The target is an ArsR family transcriptional regulator from Oceanospirillales, or possibly one domain of it. The site in question combines helical surface with stretches of loop, and the binder is a nanobody of 114 residues.

Target sequence: MTPVELMKLLADETRLTSVIAMKSGPRCVCDLMEILQLSQPKVSRHLAILREAGLVETERRGQWVYYSLVPQLPAWVDQTINALAPVVIESVMESTPGITITPGESSACC

Starting nanobody: DVQLQESGGGLVQAGGSLRLSCAASGSISSMQLVGWWRQAPGKEREFVARILGDKSIRLADSVKGRFTISIDSAENTLALQMNRLKPEDTAVYYCFAWYNNGYWGQGTQVTVSS

Backbone model:
């Protein structure tokens, strides 16, 4: 992955917020729909882009699919995401009152 | 896991002051973001103030000039000094920290009487 490829992936508010939300651990589509305030088809489309680019992976847990960041990302990729996280979290929590991003806090998967 | 514990809430008259503290199980000065949010009865949780890892500070417009946020490195606490309190500042105040994940405290009640 090149720096430009990463920047193009993150140059979308939905994808950027999804990546930051997954820093706290795996998320099902319903979690991401709530955080992003978007429909399932829109969220799934962006997750597919992230998965195809190799930034996100999936795991089936019973009848649900969970999305997470690939566990051994290059250090510069991981550091870029970490640098963006506090700014993105602040923005999300300001523009969508009541939304929280916490470990182990997830709604029931749809 | 980062555990957060708020203290310093209470009942105060309008125009008065309170100082909230948030203790953490990890080093507060090493967090990527630490801050305060609040939730009034019947309202959604809203931003109050935060400090980023580069130590830049932001406060909500509604509290600017009245509230001050700081880190006490010696005590490993995040503080919120609240001056010239108004009844509309009445809320449960929550400490929040981000370090590769987000963590909330249990909240402390602040009640401002007129």
């Amino acid at each position: 992955m090149t720096p430009v490829e990463l920047m193009k992936l993150l140059a979308d508010e939905t994808r950027l917020t999804s990546v930051i939300a997954m820093k706290s651990g795996p998320r099902c589509v319903c979690d991401l729909m709530e955080i992003l305030q978007l429909s399932q088809p829109k969220v799934s489309r962006h997750l597919a882009i992230l998965r195809e680019a190799g930034l996100v992976e999936t795991e089936r847990r019973g009848q649900w699919v969970y999305y997470s960041l690939v566990p051994q990302l290059p250090a510069w990729v991981d550091q870029t995401i970490n640098a963006l996280a506090p700014v993105v979290i602040e923005s999300v929590m300001e523009s969508t009152p009541g939304i929280t991003i916490t470990p182990g806090e997830s709604s029931a998967c749809c | 896991d980062v555990q957060l514990q708020e203290s310093g809430g209470g009942l105060v008259q309008a125009g008065g002051s309170l100082r909230l503290s948030c203790a953490a199980s990890g080093s507060i000065s090493s967090m990527q973001l630490v801050g305060w949010w609040r939730q009034a009865p019947g309202k959604e949780r809203e931003f109050v103030a935060r400090i980023l890892g580069d130590k830049s500070i932001r406060l909500a417009d509604s509290v600017k000039g009245r509230f001050t946020i700081s880190i006490d490195s010696a005590e490993n606490t995040l503080a919120l000094q609240m001056n010239r309190l108004k009844p509309e500042d009445t809320a449960v105040y929550y400490c929040f920290a981000w370090y590769n994940n987000g963590y909330w405290g249990q909240g402390t009640q602040v009640t401002v009487s007129s």

Residues are numbered sequentially along each chain, not by an antibody scheme. Every structure and outcome here comes from a computer prediction, and nothing has been measured at the bench.

At the start, the nanobody's CDR1 meets the target's helix at N82 and P86, while two CDR2 arginines pair with target E90 and E94. CDR3 covers a hydrophobic patch around target I89 and M93 and reaches toward the loop carrying P103. Each trial mutates the incumbent, the best design so far, and is compared with it. All mutations are in the nanobody.

Trial 1, Q32N/F96Y/N101L, is inferior by the score. Q32 in CDR1 and N101 in CDR3 hydrogen-bond to the target backbone at N82 and S24, and F96 in CDR3 rests on target I89 and M93. The mutations shorten one polar side chain, make the other hydrophobic and put a hydroxyl on the ring. No reliable pose emerges, and the blame can't be divided.

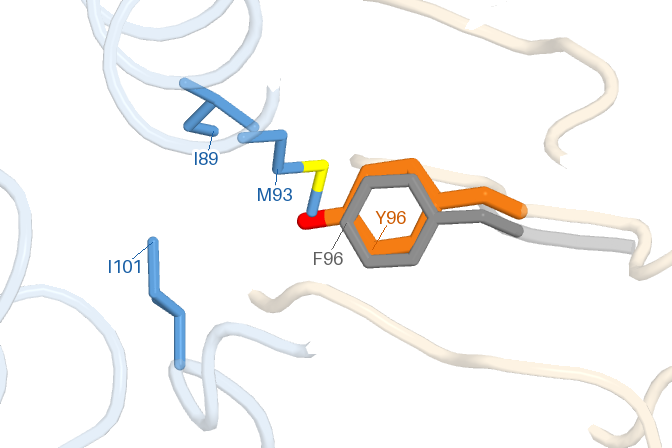
F96Y near target I89, M93 and I101, with the old side chain gray, the new one orange and target residues blue. Each close-up shows one of several predicted models, with close polar atoms joined by dashes; the description keeps to bonds found in a majority of the models.

Trial 2 tries L33P/L52Y/R58N, which also scores as inferior. Proline constrains CDR1 where L33 leans on target P86, tyrosine enlarges a CDR2 residue that only grazes the helix, and asparagine gives up R58's salt bridges to target E90 and E94. The variant can't be placed with confidence, and any of these could be responsible.

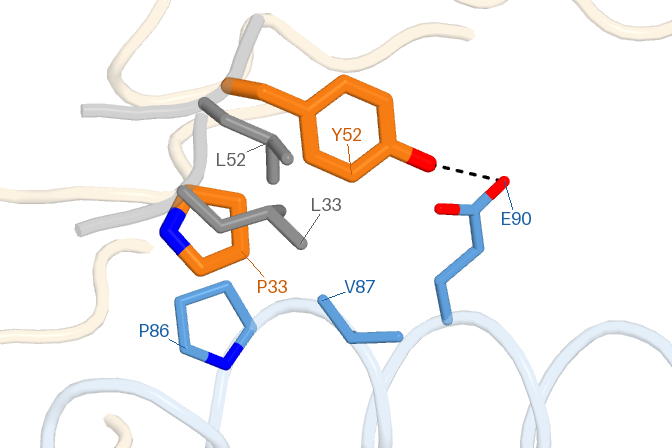
L33P and L52Y beside target P86, V87 and E90.

In trial 3, W98F is inferior to the incumbent. The CDR3 tryptophan spans target I20, K23, A85, I89 and I101. Phenylalanine is smaller and has no polar group, and it yields no dependable pose.

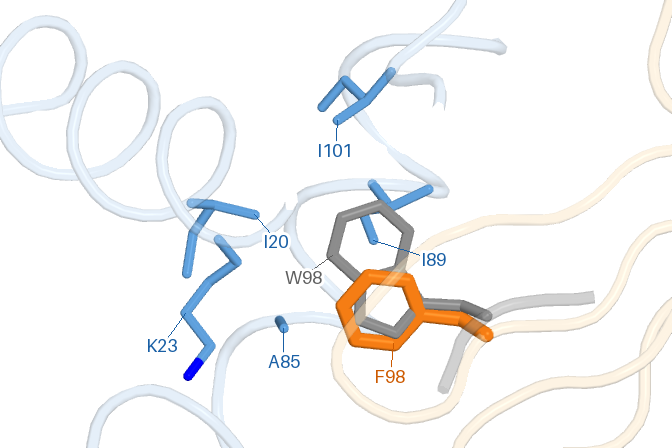
W98F among target I20, K23, A85, I89 and I101.

Trial 4, W98Y, is superior by the score and becomes the incumbent. Of tryptophan's partners, tyrosine keeps only target A85 and I89, but its neighbors gain: binder N100 now touches target K23, and binder N101 reaches target T102 and hydrogen-bonds to R27. The slimmer ring may let CDR3 settle differently. Since phenylalanine didn't do the same, the hydroxyl seems to matter, though the contacts don't show how.

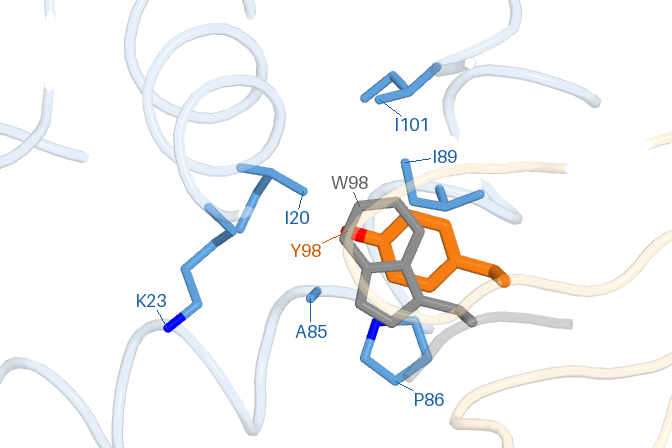
W98Y with target I20, K23, A85, P86, I89 and I101.

Q32L, in trial 5, scores about level, so the incumbent stays. In this background glutamine simply lies against target P86, and leucine does likewise. Elsewhere, binder N100 gains a hydrogen bond to target K23 while binder N101 loses its bond to R27.

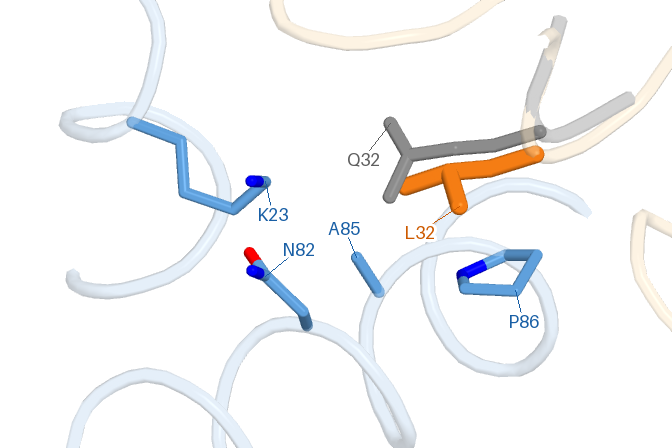
Q32L near target N82, A85 and P86.

Trial 6 combines L33E/Y98F/N100P and is far inferior. It puts a charge beside target P86, strips the hydroxyl from the ring over A85 and I89, and stiffens CDR3 where it meets K23 and S24. Each is a plausible liability, and together they leave no trustworthy pose.

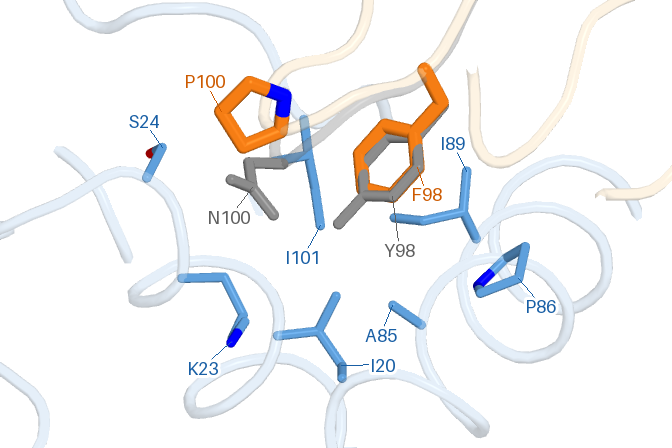
Y98F and N100P laid onto the earlier design's pose, near target K23, S24, A85 and I89.

The score puts trial 7, F96L/N100Y/G102A, far below the incumbent. These CDR3 mutations remove the ring on target I89 and M93, add bulk by K23 and S24, and replace a glycine whose backbone hydrogen-bonds to that of target I101. With no credible complex to inspect, the cause stays open.

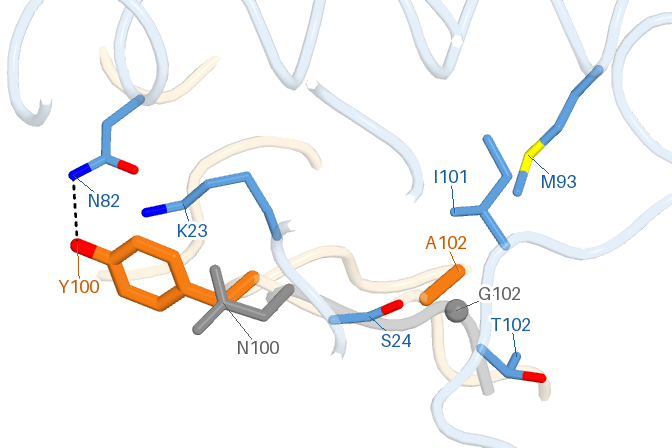
N100Y and G102A near target K23, S24, I101 and T102.

Trial 8 is Y98R, and it is far inferior. Tyrosine's ring lies on target A85 and I89, whereas the arginine variant finds no settled pose. A flexible, charged side chain is probably a poor match for that nonpolar surface.

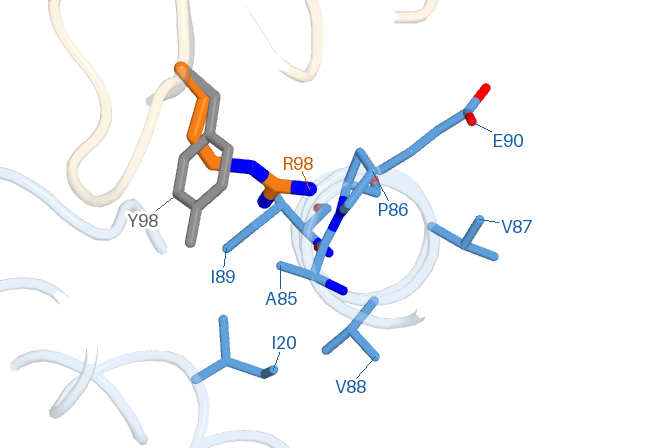
Y98R laid onto the earlier design's pose, by target A85, P86 and I89.

R50Y, trial 9, also proves far inferior by the score. This CDR2 arginine both lies against target E90 and forms a salt bridge with it. Tyrosine can't supply the charge, a likely reason the prediction becomes uncertain.

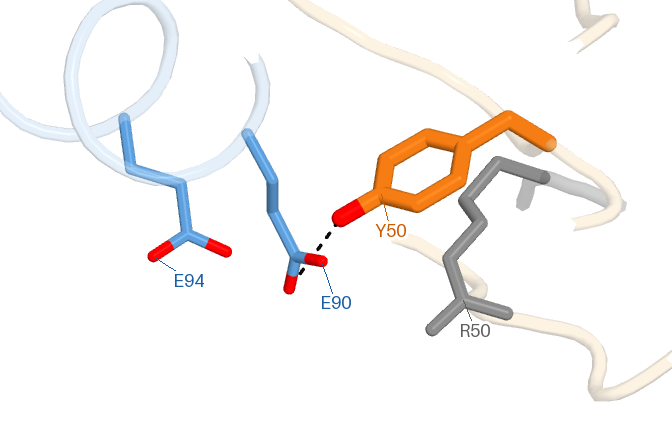
R50Y facing target E90 and E94.

Trial 10 makes Q32I, with a far inferior result. Glutamine's contact with target P86 gives way to an unreliable pose. Leucine was tolerated in this same background, so the trouble may be isoleucine's branching next to the backbone rather than its hydrophobicity.

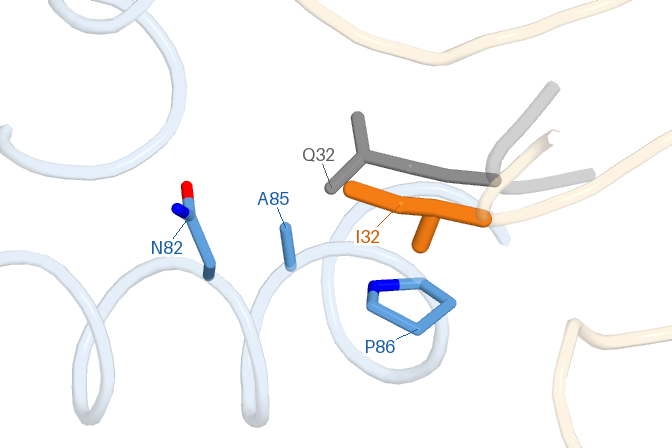
Q32I beside target N82, A85 and P86.

In trial 11, F96M scores as far inferior. Methionine is still hydrophobic, yet no convincing pose remains. The surface at target I89 and M93 may need phenylalanine's flat, rigid ring, or the ring may help shape CDR3.

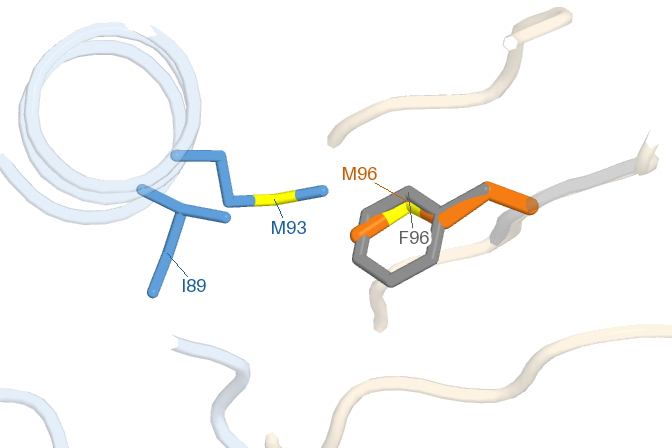
F96M laid onto the earlier design's pose, against target I89 and M93.

Trial 12, N101A, is far superior by the score and takes over as incumbent. Asparagine's hydrogen bonds to target S24 and R27 disappear, alanine keeps the packing on T102 and P103, and binder F96 gains contact with target T100. A small side chain may let CDR3 fit the target's loop more comfortably. Hydrogen bonds at an interface must repay the cost of shedding water, and these perhaps did not.

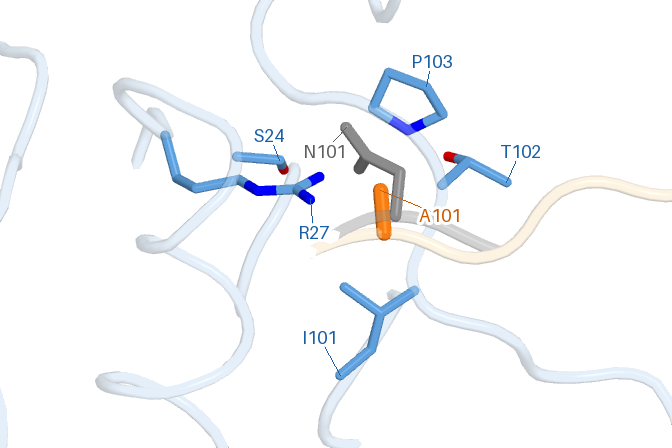
N101A near target S24, R27, T102 and P103.

With N100T, trial 13 comes out inferior. Asparagine touches both target K23 and S24, while threonine holds only K23. The shorter, branched side chain seems to cover this spot less well.

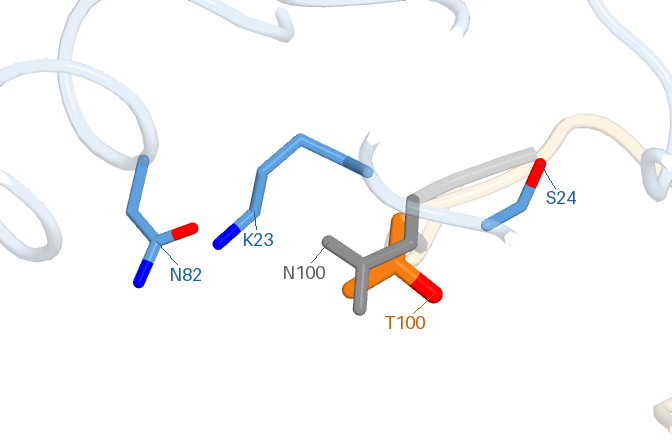
N100T next to target K23, S24 and N82.

Trial 14, the reversion Y98W, is inferior by the score. Tyrosine now rests on target I89 alone, and tryptophan adds I20 and I101, but binder F96 loses target T100. Once again the ring with more contacts ranks lower, possibly because its bulk unsettles the rest of CDR3.

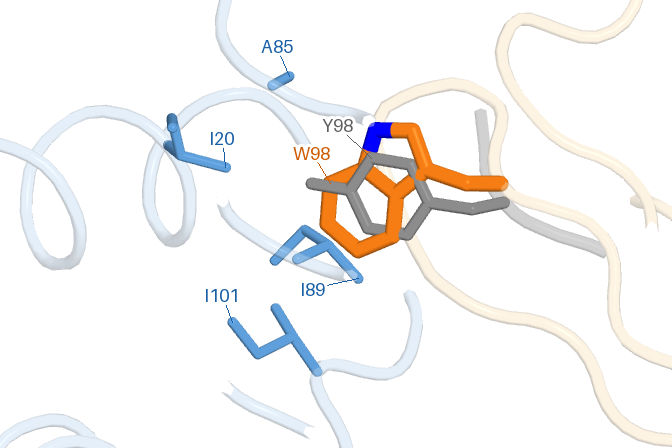
Y98W among target I20, A85, I89 and I101.

L33I/A101V/G102A, in trial 15, is far inferior. Isoleucine firms up leucine's faint contact with target P86 and I89, valine trades target T102 for S24, and alanine preserves the backbone bond to target I101. Binder F96 again loses target T100. Crowding in CDR3 is possible, but these modest shifts don't explain so large a drop.

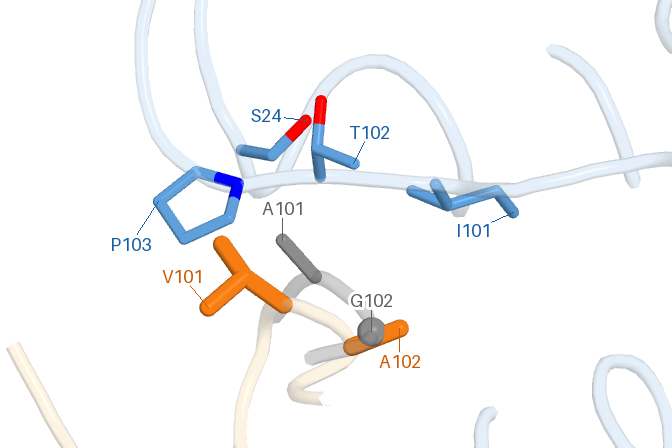
A101V and G102A near target S24, I101, T102 and P103.

Trial 16 brings V34M/L52Y/G102M, which is superior by the score and becomes the incumbent. Position 34 in CDR1 has no consistent target contact before or after. Where L52 only brushed the helix, tyrosine lies on target P86 and V87 and hydrogen-bonds to E90. M102 keeps glycine's backbone bond and adds a flexible, nonpolar side chain against target M93, I99, T100 and I101.

Nearby, binder L33 gains target I89 and E90, while binder F96 and W104 lose target T100. Y52 and M102 both appear to fill unused space, but neither is tested alone, and L52Y was also part of an inferior combination earlier. The credit belongs to the set.

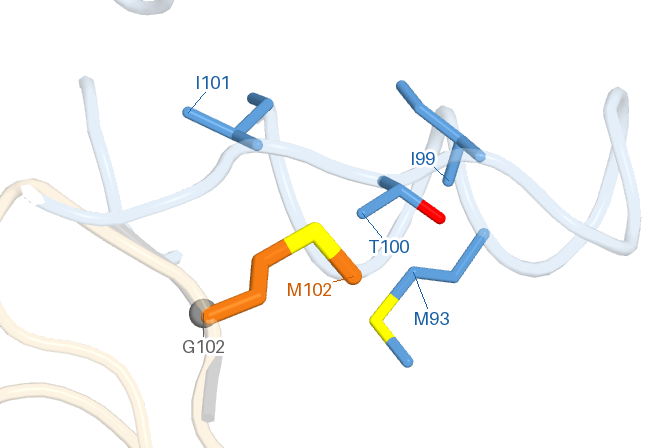
G102M against target M93, I99, T100 and I101.

In trial 17, A101T is inferior to the incumbent. Threonine adds a hydrogen bond to the backbone of target I101, and binder M102 reaches target I89. However, position 101 loses target T102 and binder Y103 loses target P103. As with asparagine, a polar bond here doesn't seem to repay the extra size.

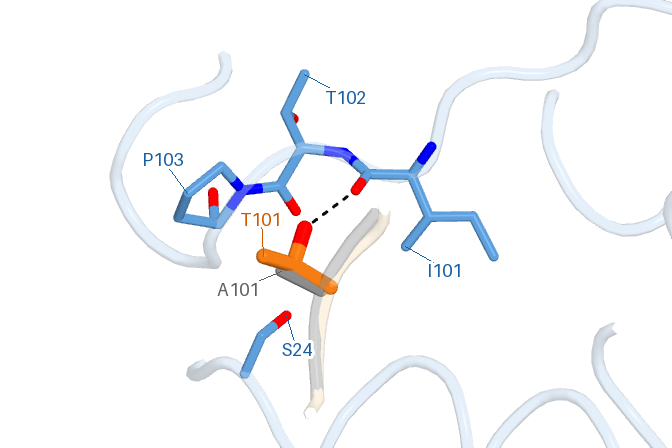
A101T beside target S24, I101, T102 and P103.

Trial 18 returns to Q32L, and this time the score is far inferior. In this incumbent, glutamine hydrogen-bonds to the backbone of target N82, which leucine can touch but not bond to. The pose shifts: framework residues E44 and R45 meet the target's loop around G98, while binder L33, Y52 and N100 lose target E90, V87 and K23, respectively. A mutation that was neutral earlier is now costly, plausibly because it removes an anchoring bond.

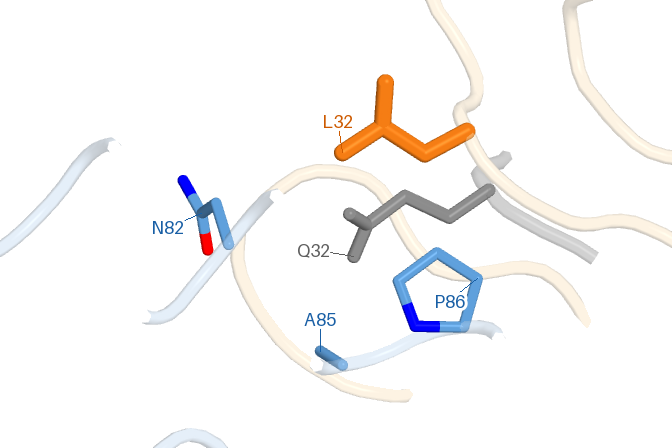
Q32L with target N82, A85 and P86.

The best design is the one from trial 16, carrying V34M/L52Y/W98Y/N101A/G102M. It is far superior to the start by the score, and its interface is predicted with confidence.

Final nanobody: DVQLQESGGGLVQAGGSLRLSCAASGSISSMQLMGWWRQAPGKEREFVARIYGDKSIRLADSVKGRFTISIDSAENTLALQMNRLKPEDTAVYYCFAYYNAMYWGQGTQVTVSS

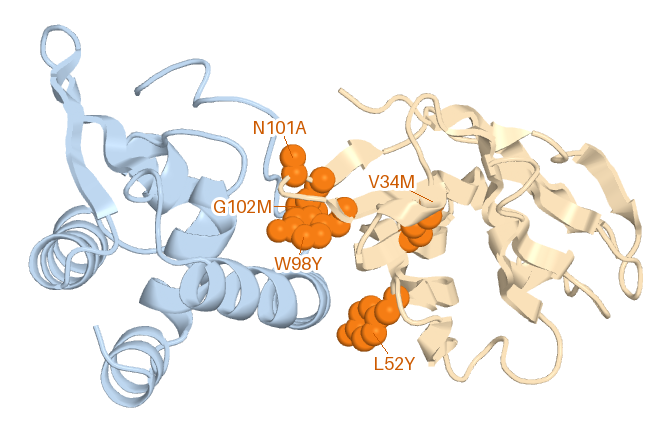
The final complex, with the target pale blue, the binder pale orange and side chains that differ from the start as orange spheres.

For this target, the predictions favor a binder that covers the hydrophobic patch at A85, I89 and M93 with well-fitted rings: phenylalanine at binder position 96 and tyrosine at 98, supported by framework W37 and W104. Target E90 is best met with positive charge, from binder R50 alongside R58. At the edges, glutamine at binder position 32 bonds to the backbone of target N82, and asparagine at 100 spans target K23 and S24.

Against the target's loop, the predictions favor little more than a methyl group at binder position 101 and a backbone hydrogen bond from 102. Methionine at 102 and tyrosine at 52 add well-placed packing, though they are supported only as a set with M34. The things to avoid are charge or excess bulk at 98, larger or polar side chains at 101, losing the ring at 96 or the charge at 50, and hydrophobic replacements at 32. An added contact or hydrogen bond is no guarantee of a better design, and seems to help only when the neighboring residues still fit.